A methionine on a strand of the target, translation initiation factor 5A from a Candidatus Helarchaeota archaeon, lies beneath both the helix and the third strand of a 66-residue minibinder. Nothing here is measured: structures and outcomes alike are predictions.

Target sequence: MSKKMVDAGTLKVNRYLLVGDEPCKILSLDHSKSGKHGHAKIRLTVVGLFDGSKRSVVFPANNKVDVPIIEKKTAMVSAIMGDTLSVMDMEDYNTFEINMPEDEKLKSKIQEGIQIEYWVIMDRIKVERVKSK

Starting binder: SALRRRQVREIRRLVRLLARNSAEFGPFPGYWRVIGDLGDNTYDVELRSAAGERKVIRIQFLRRRQ

A model of the two together, with the target as the first chain:
Amino acid sequence: MSKKMVDAGTLKVNRYLLVGDEPCKILSLDHSKSGKHGHAKIRLTVVGLFDGSKRSVVFPANNKVDVPIIEKKTAMVSAIMGDTLSVMDMEDYNTFEINMPEDEKLKSKIQEGIQIEYWVIMDRIKVERVKSK
Amino acid sequence: SALRRRQVREIRRLVRLLARNSAEFGPFPGYWRVIGDLGDNTYDVELRSAAGERKVIRIQFLRRRQ
């Protein structure tokens, strides 16, 4: 199961939702109501976790929305091959290749033997940070 | 075969890296052997410490990206 449906009213800043196919982090959230009998609305500003794009979305407060299930995992970097990393997951010892992250702060810290935290989101991998152990 | 020698070389390399970079594997720096070849690039690898402690890990070499 890579996502679940929740009430839009449960969304909070720093939580996540899918906007189309993109998992997004919620940067701001506003509730509004038009008129005395108006329909409550939720206005979000979000940023895509993979595309980095900021977006604004609005929907009724009673809507259901999809939120991603995020697995946070640890891997050891076993090899660096240009723009490709070979890693070994420290829980199941599976080894696999991923892209070198484009974030220069991450890229500059990556070397063989270093452990990383990576996220599995909708079957995609995001390298989140370099760990010290 | 040459393919198997490549996999053995990679396992040796991974075991050394694990020992250098993980407290869990630090006691297991050099006594290892493949005790099972399960197909689909999956191997059971036995590690032994100098004190005789035994650990078995299952390493699968997957191919992918995102």

Each trial makes swaps in the template, the best design so far, which changes only when a variant beats it. Residues are the binder's unless marked as the target's.

## Trial 1

Loop residue Phe25 rests against target Tyr93, and strand residue Phe61 against target Thr95. Is Phe25Trp with Phe61Glu positive, negative or null for affinity?

Prediction: Negative, most likely. Trp25 adds a hydrogen bond to target Tyr93, but Glu61 hardly reaches target Thr95. Lost aromatic packing may outweigh the new bond, though neither swap is tested alone.

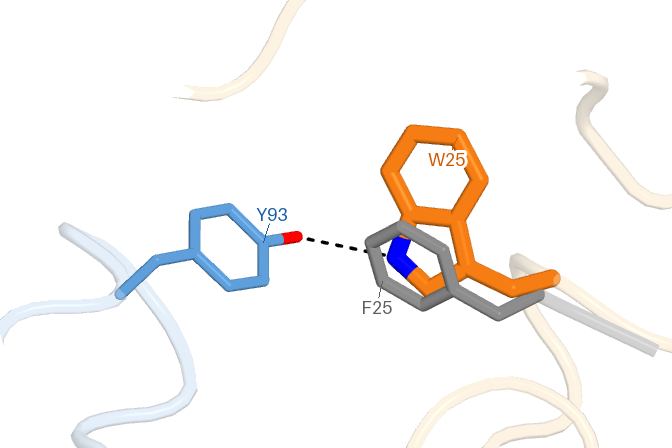
Phe25Trp beside target Tyr93, with the old side chain gray, the new one orange and the target blue. In every panel, a dashed line is a polar contact in that particular model; the description keeps to bonds found in a majority of the models.

## Trial 2

Helix residue Leu17 covers target Met76 and Ser78, while loop residue Leu62 touches target Asn94 and pairs backbones with target Thr95. Keep, cut or indifferent on Leu17Gly with Leu62Ile?

Prediction: Cut; modelled binding worsens greatly. The binder shifts, Gly17 only grazes target Ser78, and Ile62 pairs with target Glu97 instead. Glycine may both empty a packing site and loosen the helix, but the swaps' effects are entangled.

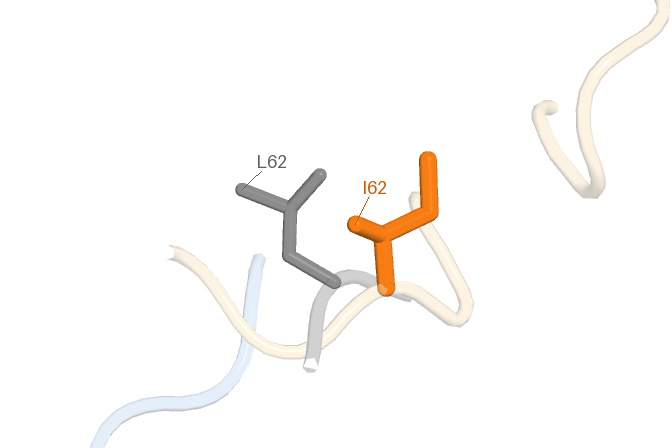
Leu62Ile, with the old binder laid onto the new pose.

## Trial 3

Leu14, in the helix, leans on target Met88. Where does Leu14Asn stand against the template?

Prediction: Behind it. Asn14 still meets target Met88 and hydrogen-bonds to target Thr95, but Ile59 leaves that methionine and Arg13 loses its bond to the backbone of target Ser78. A polar amide probably suits this greasy patch poorly.

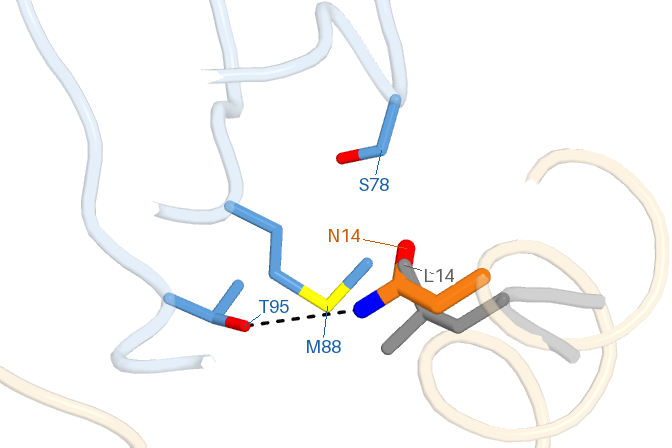
Leu14Asn among target Ser78, Met88 and Thr95.

## Trial 4

Strand residue Arg58 only brushes target Asp92 and Tyr93. Does Arg58Leu strengthen the binder's hold?

Prediction: No, computed binding gets much weaker. Leu58 makes the same faint contacts, so they do not explain the drop. Arginine may offer longer-range attraction to target Asp92, or support the binder's fold.

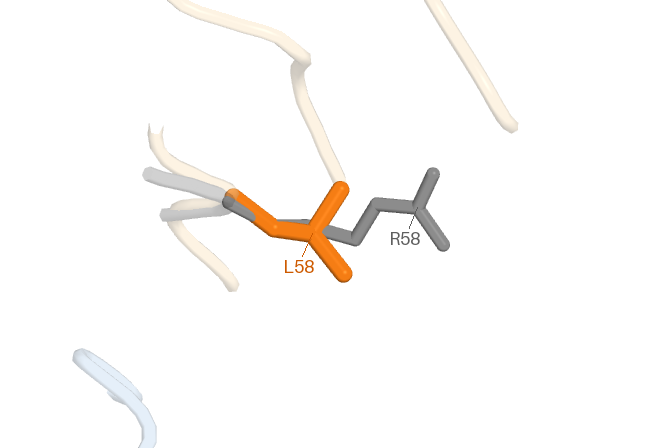
Arg58Leu in close-up.

## Trial 5

Strand residue Gln60 shares a backbone hydrogen bond with target Thr95. Is Gln60Arg going to bind worse?

Prediction: No, it is expected to bind better, and it becomes the template. The backbone bond persists, and no new contact explains the gain. Added positive charge may suit a target stretch that carries Asp92 and Glu97.

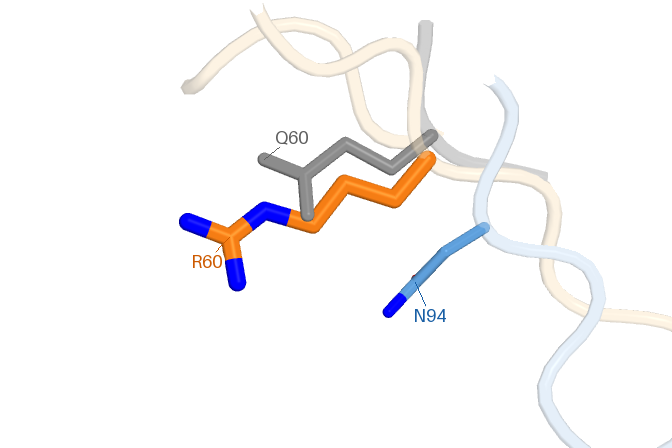
Gln60Arg near target Asn94.

## Trial 6

Ile59, on the strand, sits against target Met88. Does Ile59Arg rate as positive, negative or null?

Prediction: Strongly negative, most likely. The variant cannot be placed reliably on the target, so its contacts are unknown. A long, charged side chain presumably fits badly in this hydrophobic cluster.

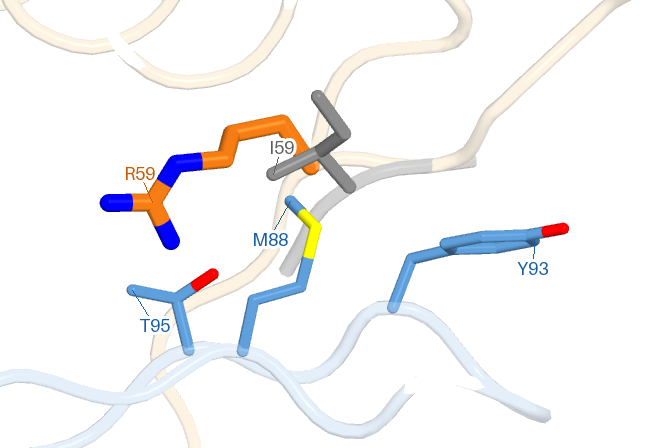
Ile59Arg laid onto the earlier pose, with target Met88, Tyr93 and Thr95.

## Trial 7

In the helix, Glu10 skims target Ser78 and Ser86, and Leu14 contacts target Met88. What is the call on Glu10Leu with Leu14Ile?

Prediction: Keep; modelled binding improves, and both swaps enter the template. Ile14 reaches target Ser78 as well as Met88, while Leu10 makes only glancing contacts. Arg6 gains a salt bridge to target Glu97 and Arg13 settles against target Ser78 and Ala79, though some hydrogen bonds and packing disappear elsewhere. Isoleucine's branching may fit this surface better.

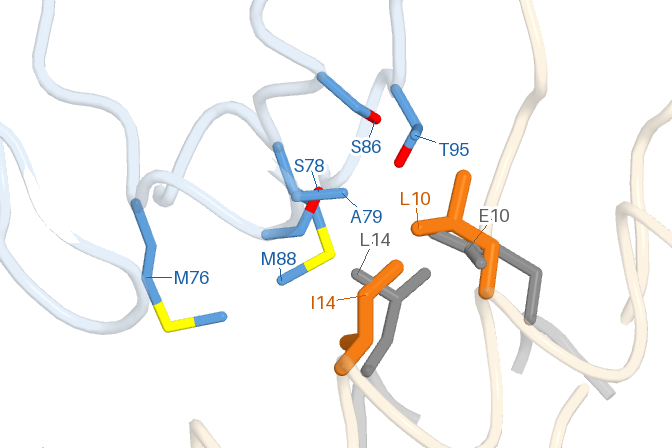
Glu10Leu and Leu14Ile facing target Ser78, Ala79, Ser86 and Met88.

## Trial 8

Leu10 lightly touches target Ser78, Ala79, Ser86 and Thr95. Where does the reversal Leu10Glu stand?

Prediction: Level with the template, which keeps Leu10. Glu10 hydrogen-bonds to target Ser86, and Ile14 loses contact with target Ser78. Since restoring glutamate costs little, Leu14Ile probably supplies most of the preceding gain.

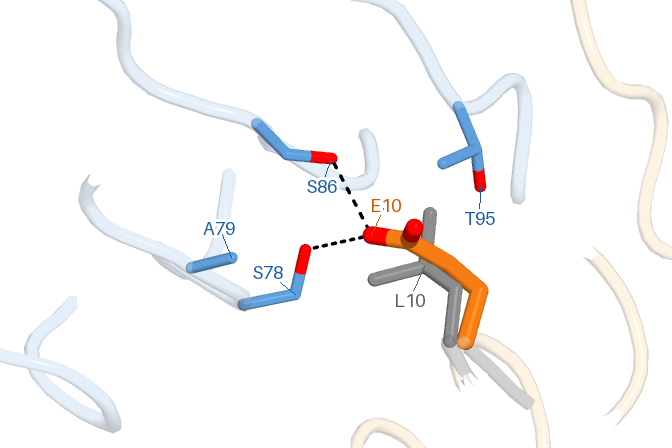
Leu10Glu beside target Ser78, Ala79, Ser86 and Thr95.

## Trial 9

Helix residue Gln7 has no lasting contact with the target. Does Gln7His tighten the hold?

Prediction: No, computed binding stays roughly where it is. Histidine finds no steady partner either, which likely explains the tolerance.

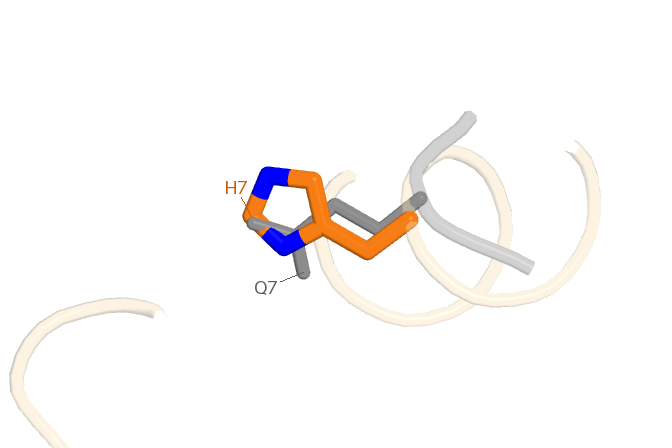
Gln7His in close-up.

## Trial 10

Pro27 lies in a loop and does not consistently touch the target. Will Pro27Asp bind worse?

Prediction: No, it is expected to bind about equally. Asp27 is similarly unengaged, so this loop position seems able to accept a charge.

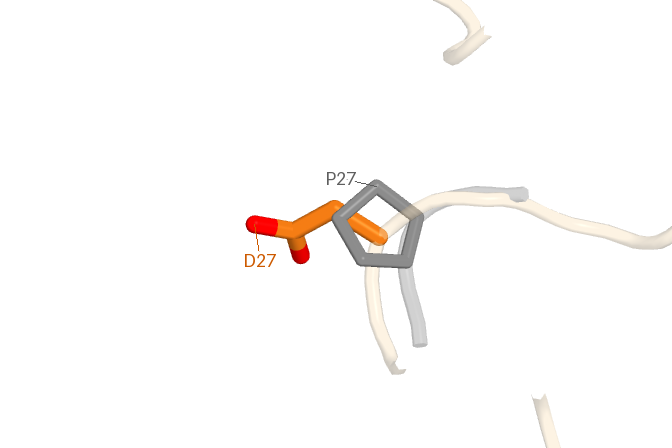
Pro27Asp in close-up.

## Trial 11

Ile14 rests on target Ser78 and Met88, while Arg58 grazes target Asp92 and Tyr93. Is Ile14Tyr with Arg58His positive, negative or null?

Prediction: Strongly negative, most likely. Tyr14 adds packing against target Thr95 and a hydrogen bond to target Ser86, but Arg6 loses its salt bridge and Leu17 leaves target Glu112. The ring may crowd the helix, although trial 4 suggests that losing Arg58 could be enough.

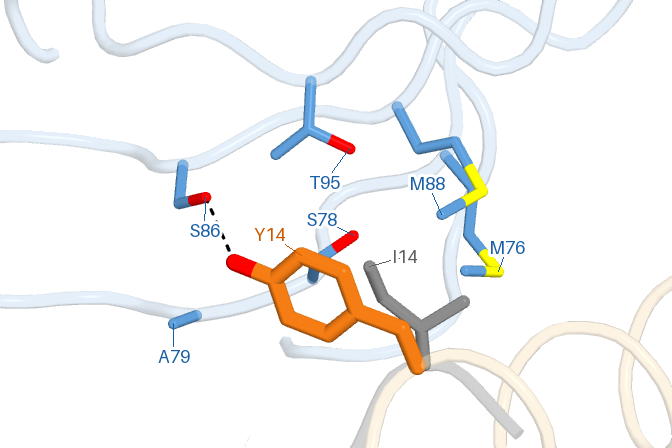
Ile14Tyr among target Ser78, Ser86, Met88 and Thr95.

## Trial 12

Arg58 skirts target Asp92 and Tyr93, and Leu62 now lies against target Asn94 and Phe96. Keep, cut or indifferent on Arg58Gly with Leu62Phe?

Prediction: Cut; modelled binding falls sharply. Both positions retain their contacts, while Arg64 moves from target Thr84 toward target Phe96 and Ile125. Removing Arg58 is again a plausible cause, especially as glycine favors strands poorly, but Phe62 may contribute.

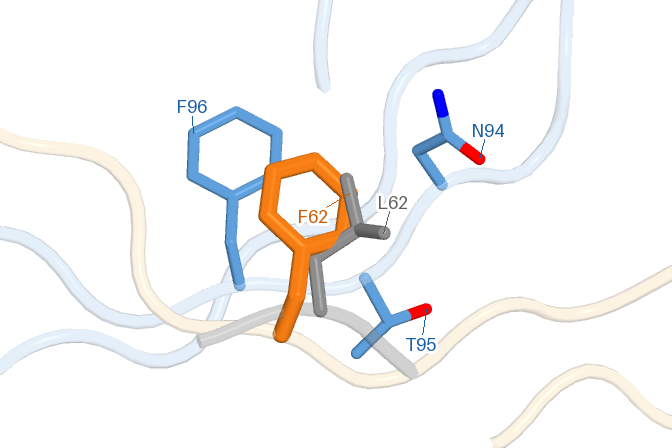
Leu62Phe beside target Asn94, Thr95 and Phe96.

## Trial 13

Helix residue Asn21 touches target Gly113. Loop residue Arg64 hydrogen-bonds to target Thr84 and Asn99 and forms a salt bridge with target Glu97. Where does Asn21Tyr with Arg64Asn stand?

Prediction: Behind the template. Tyr21 stays on target Gly113, but Asn64 engages only target Glu97, through packing and a hydrogen bond. Lost reach and charge may be responsible, though the swaps are not separated.

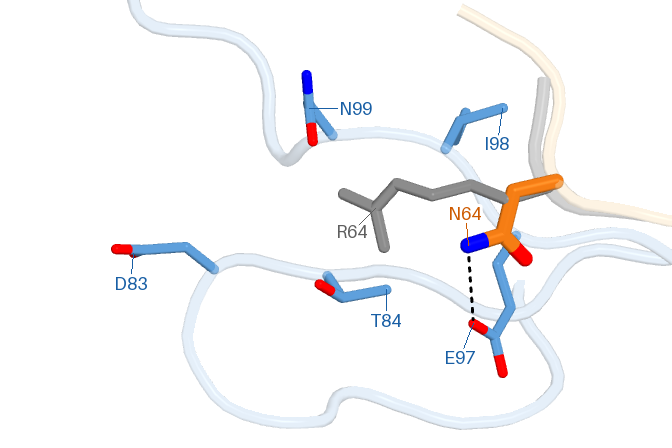
Arg64Asn near target Thr84, Glu97 and Asn99.

## Trial 14

Phe61 lays its ring on target Thr95. Does Phe61Tyr strengthen binding?

Prediction: No, computed binding hardly moves. Tyr61 covers the same threonine, suggesting that the ring does the work and the hydroxyl adds little.

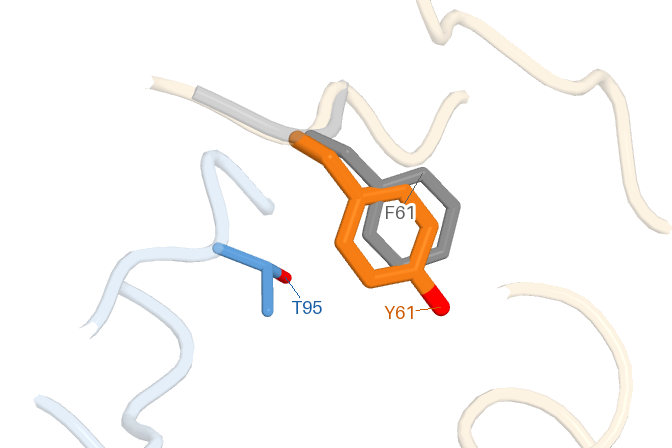
Phe61Tyr against target Thr95.

## Trial 15

Leu62 contacts target Asn94 and Phe96 and pairs backbones with target Thr95. Is Leu62Ile alone going to bind worse?

Prediction: Yes, weaker binding is expected. Ile62 preserves those contacts, but Arg64 loses its salt bridge to target Glu97, and Ile14 leaves target Ser78. Branching close to the backbone may nudge the loop in this sequence context.

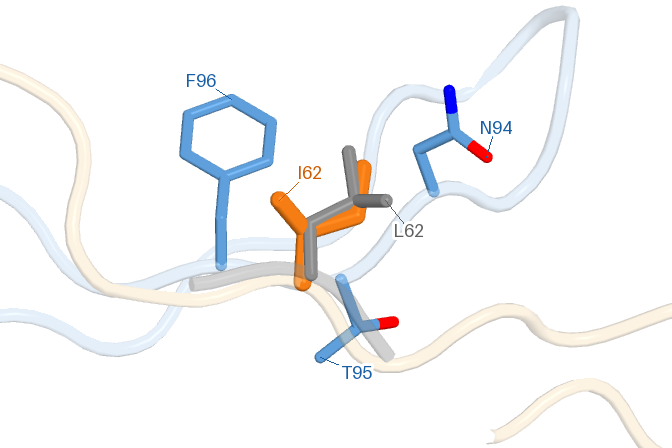
Leu62Ile beside target Asn94, Thr95 and Phe96.

## Trial 16

Phe61 covers target Thr95, while loop residue Arg65 lies along target Phe96 and Ile125 and pairs backbones with target Glu97. How does Phe61Asn with Arg65Lys rate for affinity?

Prediction: Strongly negative, most likely. Asn61 trades ring packing for hydrogen bonds to target Asn94 and Thr95. Lys65 holds target Glu97 but leaves target Phe96 and Ile125. Polar bonds apparently cannot replace the packing lost across the two positions.

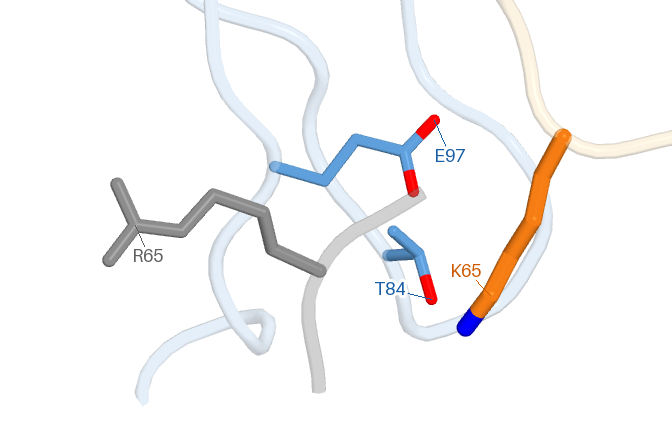
Arg65Lys near target Thr84 and Glu97, with the old binder laid onto the new pose.

## Trial 17

Gln66, at the binder's tip, shares a backbone hydrogen bond with target Ile125. What is the call on Gln66Glu?

Prediction: Indifferent; modelled binding is flat. Glu66 makes the same bond, which probably depends little on the side chain.

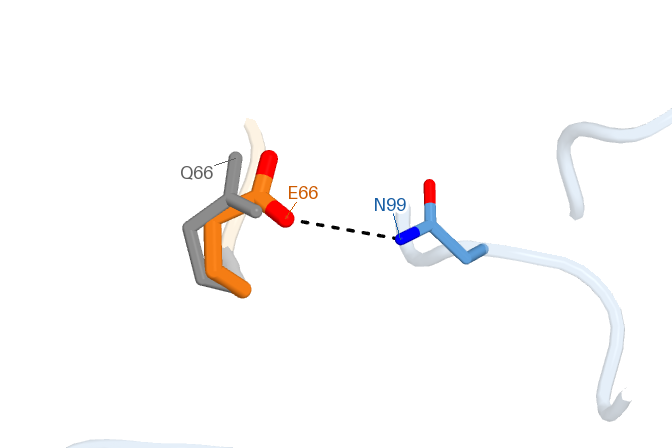
Gln66Glu near target Asn99.

## Trial 18

Leu62 sits against target Asn94 and Phe96, and its loop neighbor Arg63 just brushes that phenylalanine. Where does Leu62Ile with Arg63Lys stand?

Prediction: Level with the template. Ile62 retains the contacts, Lys63 has no steady partner, and Arg64 turns toward target Phe96 and Ile125. Since Leu62Ile alone does worse, lysine may compensate by letting the loop rearrange.

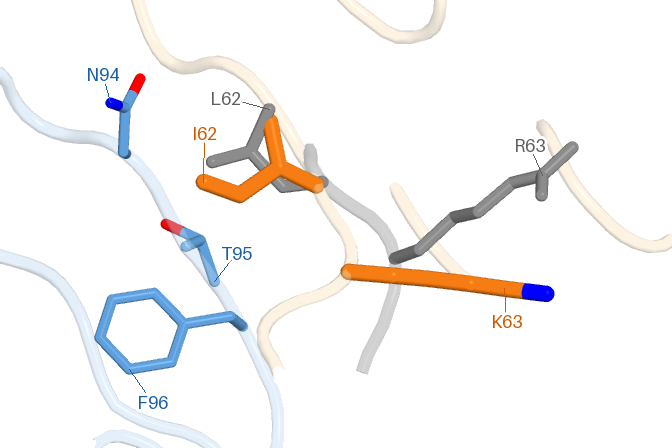
Leu62Ile and Arg63Lys beside target Asn94, Thr95 and Phe96.

## Trial 19

In the helix, Arg13 lies across target Ser78 and Ala79 and forms a salt bridge with target Glu112. Leu18 nestles among target Met76, Met88 and Met90. Does Arg13Leu with Leu18Met strengthen the hold?

Prediction: No, computed binding gets far weaker. Leu13 loses the salt bridge and scarcely meets the target, and Met18 misses target Met90. Either loss could account for the decline.

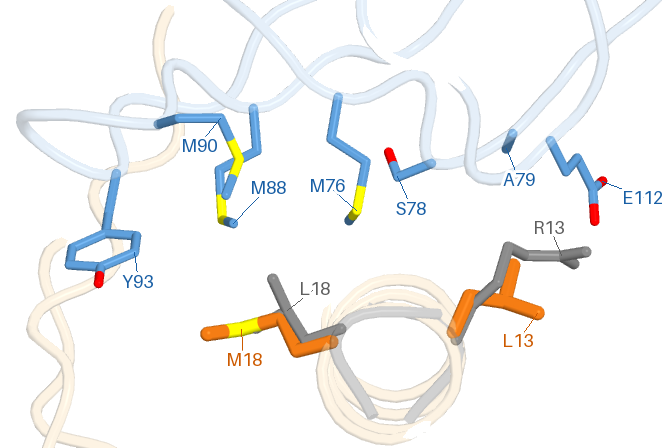
Arg13Leu and Leu18Met with target Met76, Ser78, Ala79, Met88, Met90 and Glu112.

## The resulting design

The best design is the template from trial 7. It carries Glu10Leu, Leu14Ile and Gln60Arg, has a confidently modelled interface, and is predicted to bind far better than the start.

Final binder: SALRRRQVRLIRRIVRLLARNSAEFGPFPGYWRVIGDLGDNTYDVELRSAAGERKVIRIRFLRRRQ

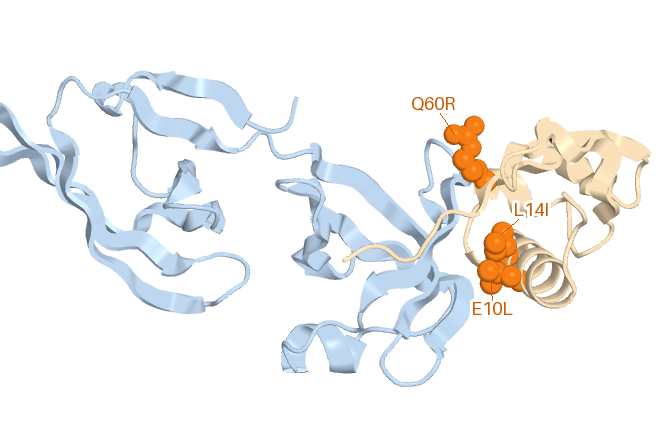
The whole complex, with the target pale blue, the binder pale orange and the changed side chains as orange spheres.

## What does this target want?

The predictions favor aliphatic helix residues over the target's methionine patch: Ile14, Leu17 and Leu18 together cover target Met76, Met88 and Met90. Alongside, Phe25 and Ile57 meet target Tyr93. Positions 60, 62 and 65 pair backbones with the target strand from Tyr93 to Glu97, supported by a phenylalanine or tyrosine ring at 61 and preferably leucine at 62.

Around this core, the predictions favor arginine: at 13 for target Glu112, at 6 and 64 for target Glu97, and at 65 for packing, though none of these is tested alone. Single swaps support arginine at 58 and 60, even though the contacts do not show why. Positions 7, 10, 27 and 66 tolerate the swaps tried.

The predictions argue against removing Arg58, putting arginine at 59 or placing a small polar residue at 14. Paired swaps also cast doubt on glycine at 17 and on losing the ring at 61. An extra hydrogen bond is no assurance of a better design when it comes at the cost of hydrophobic packing.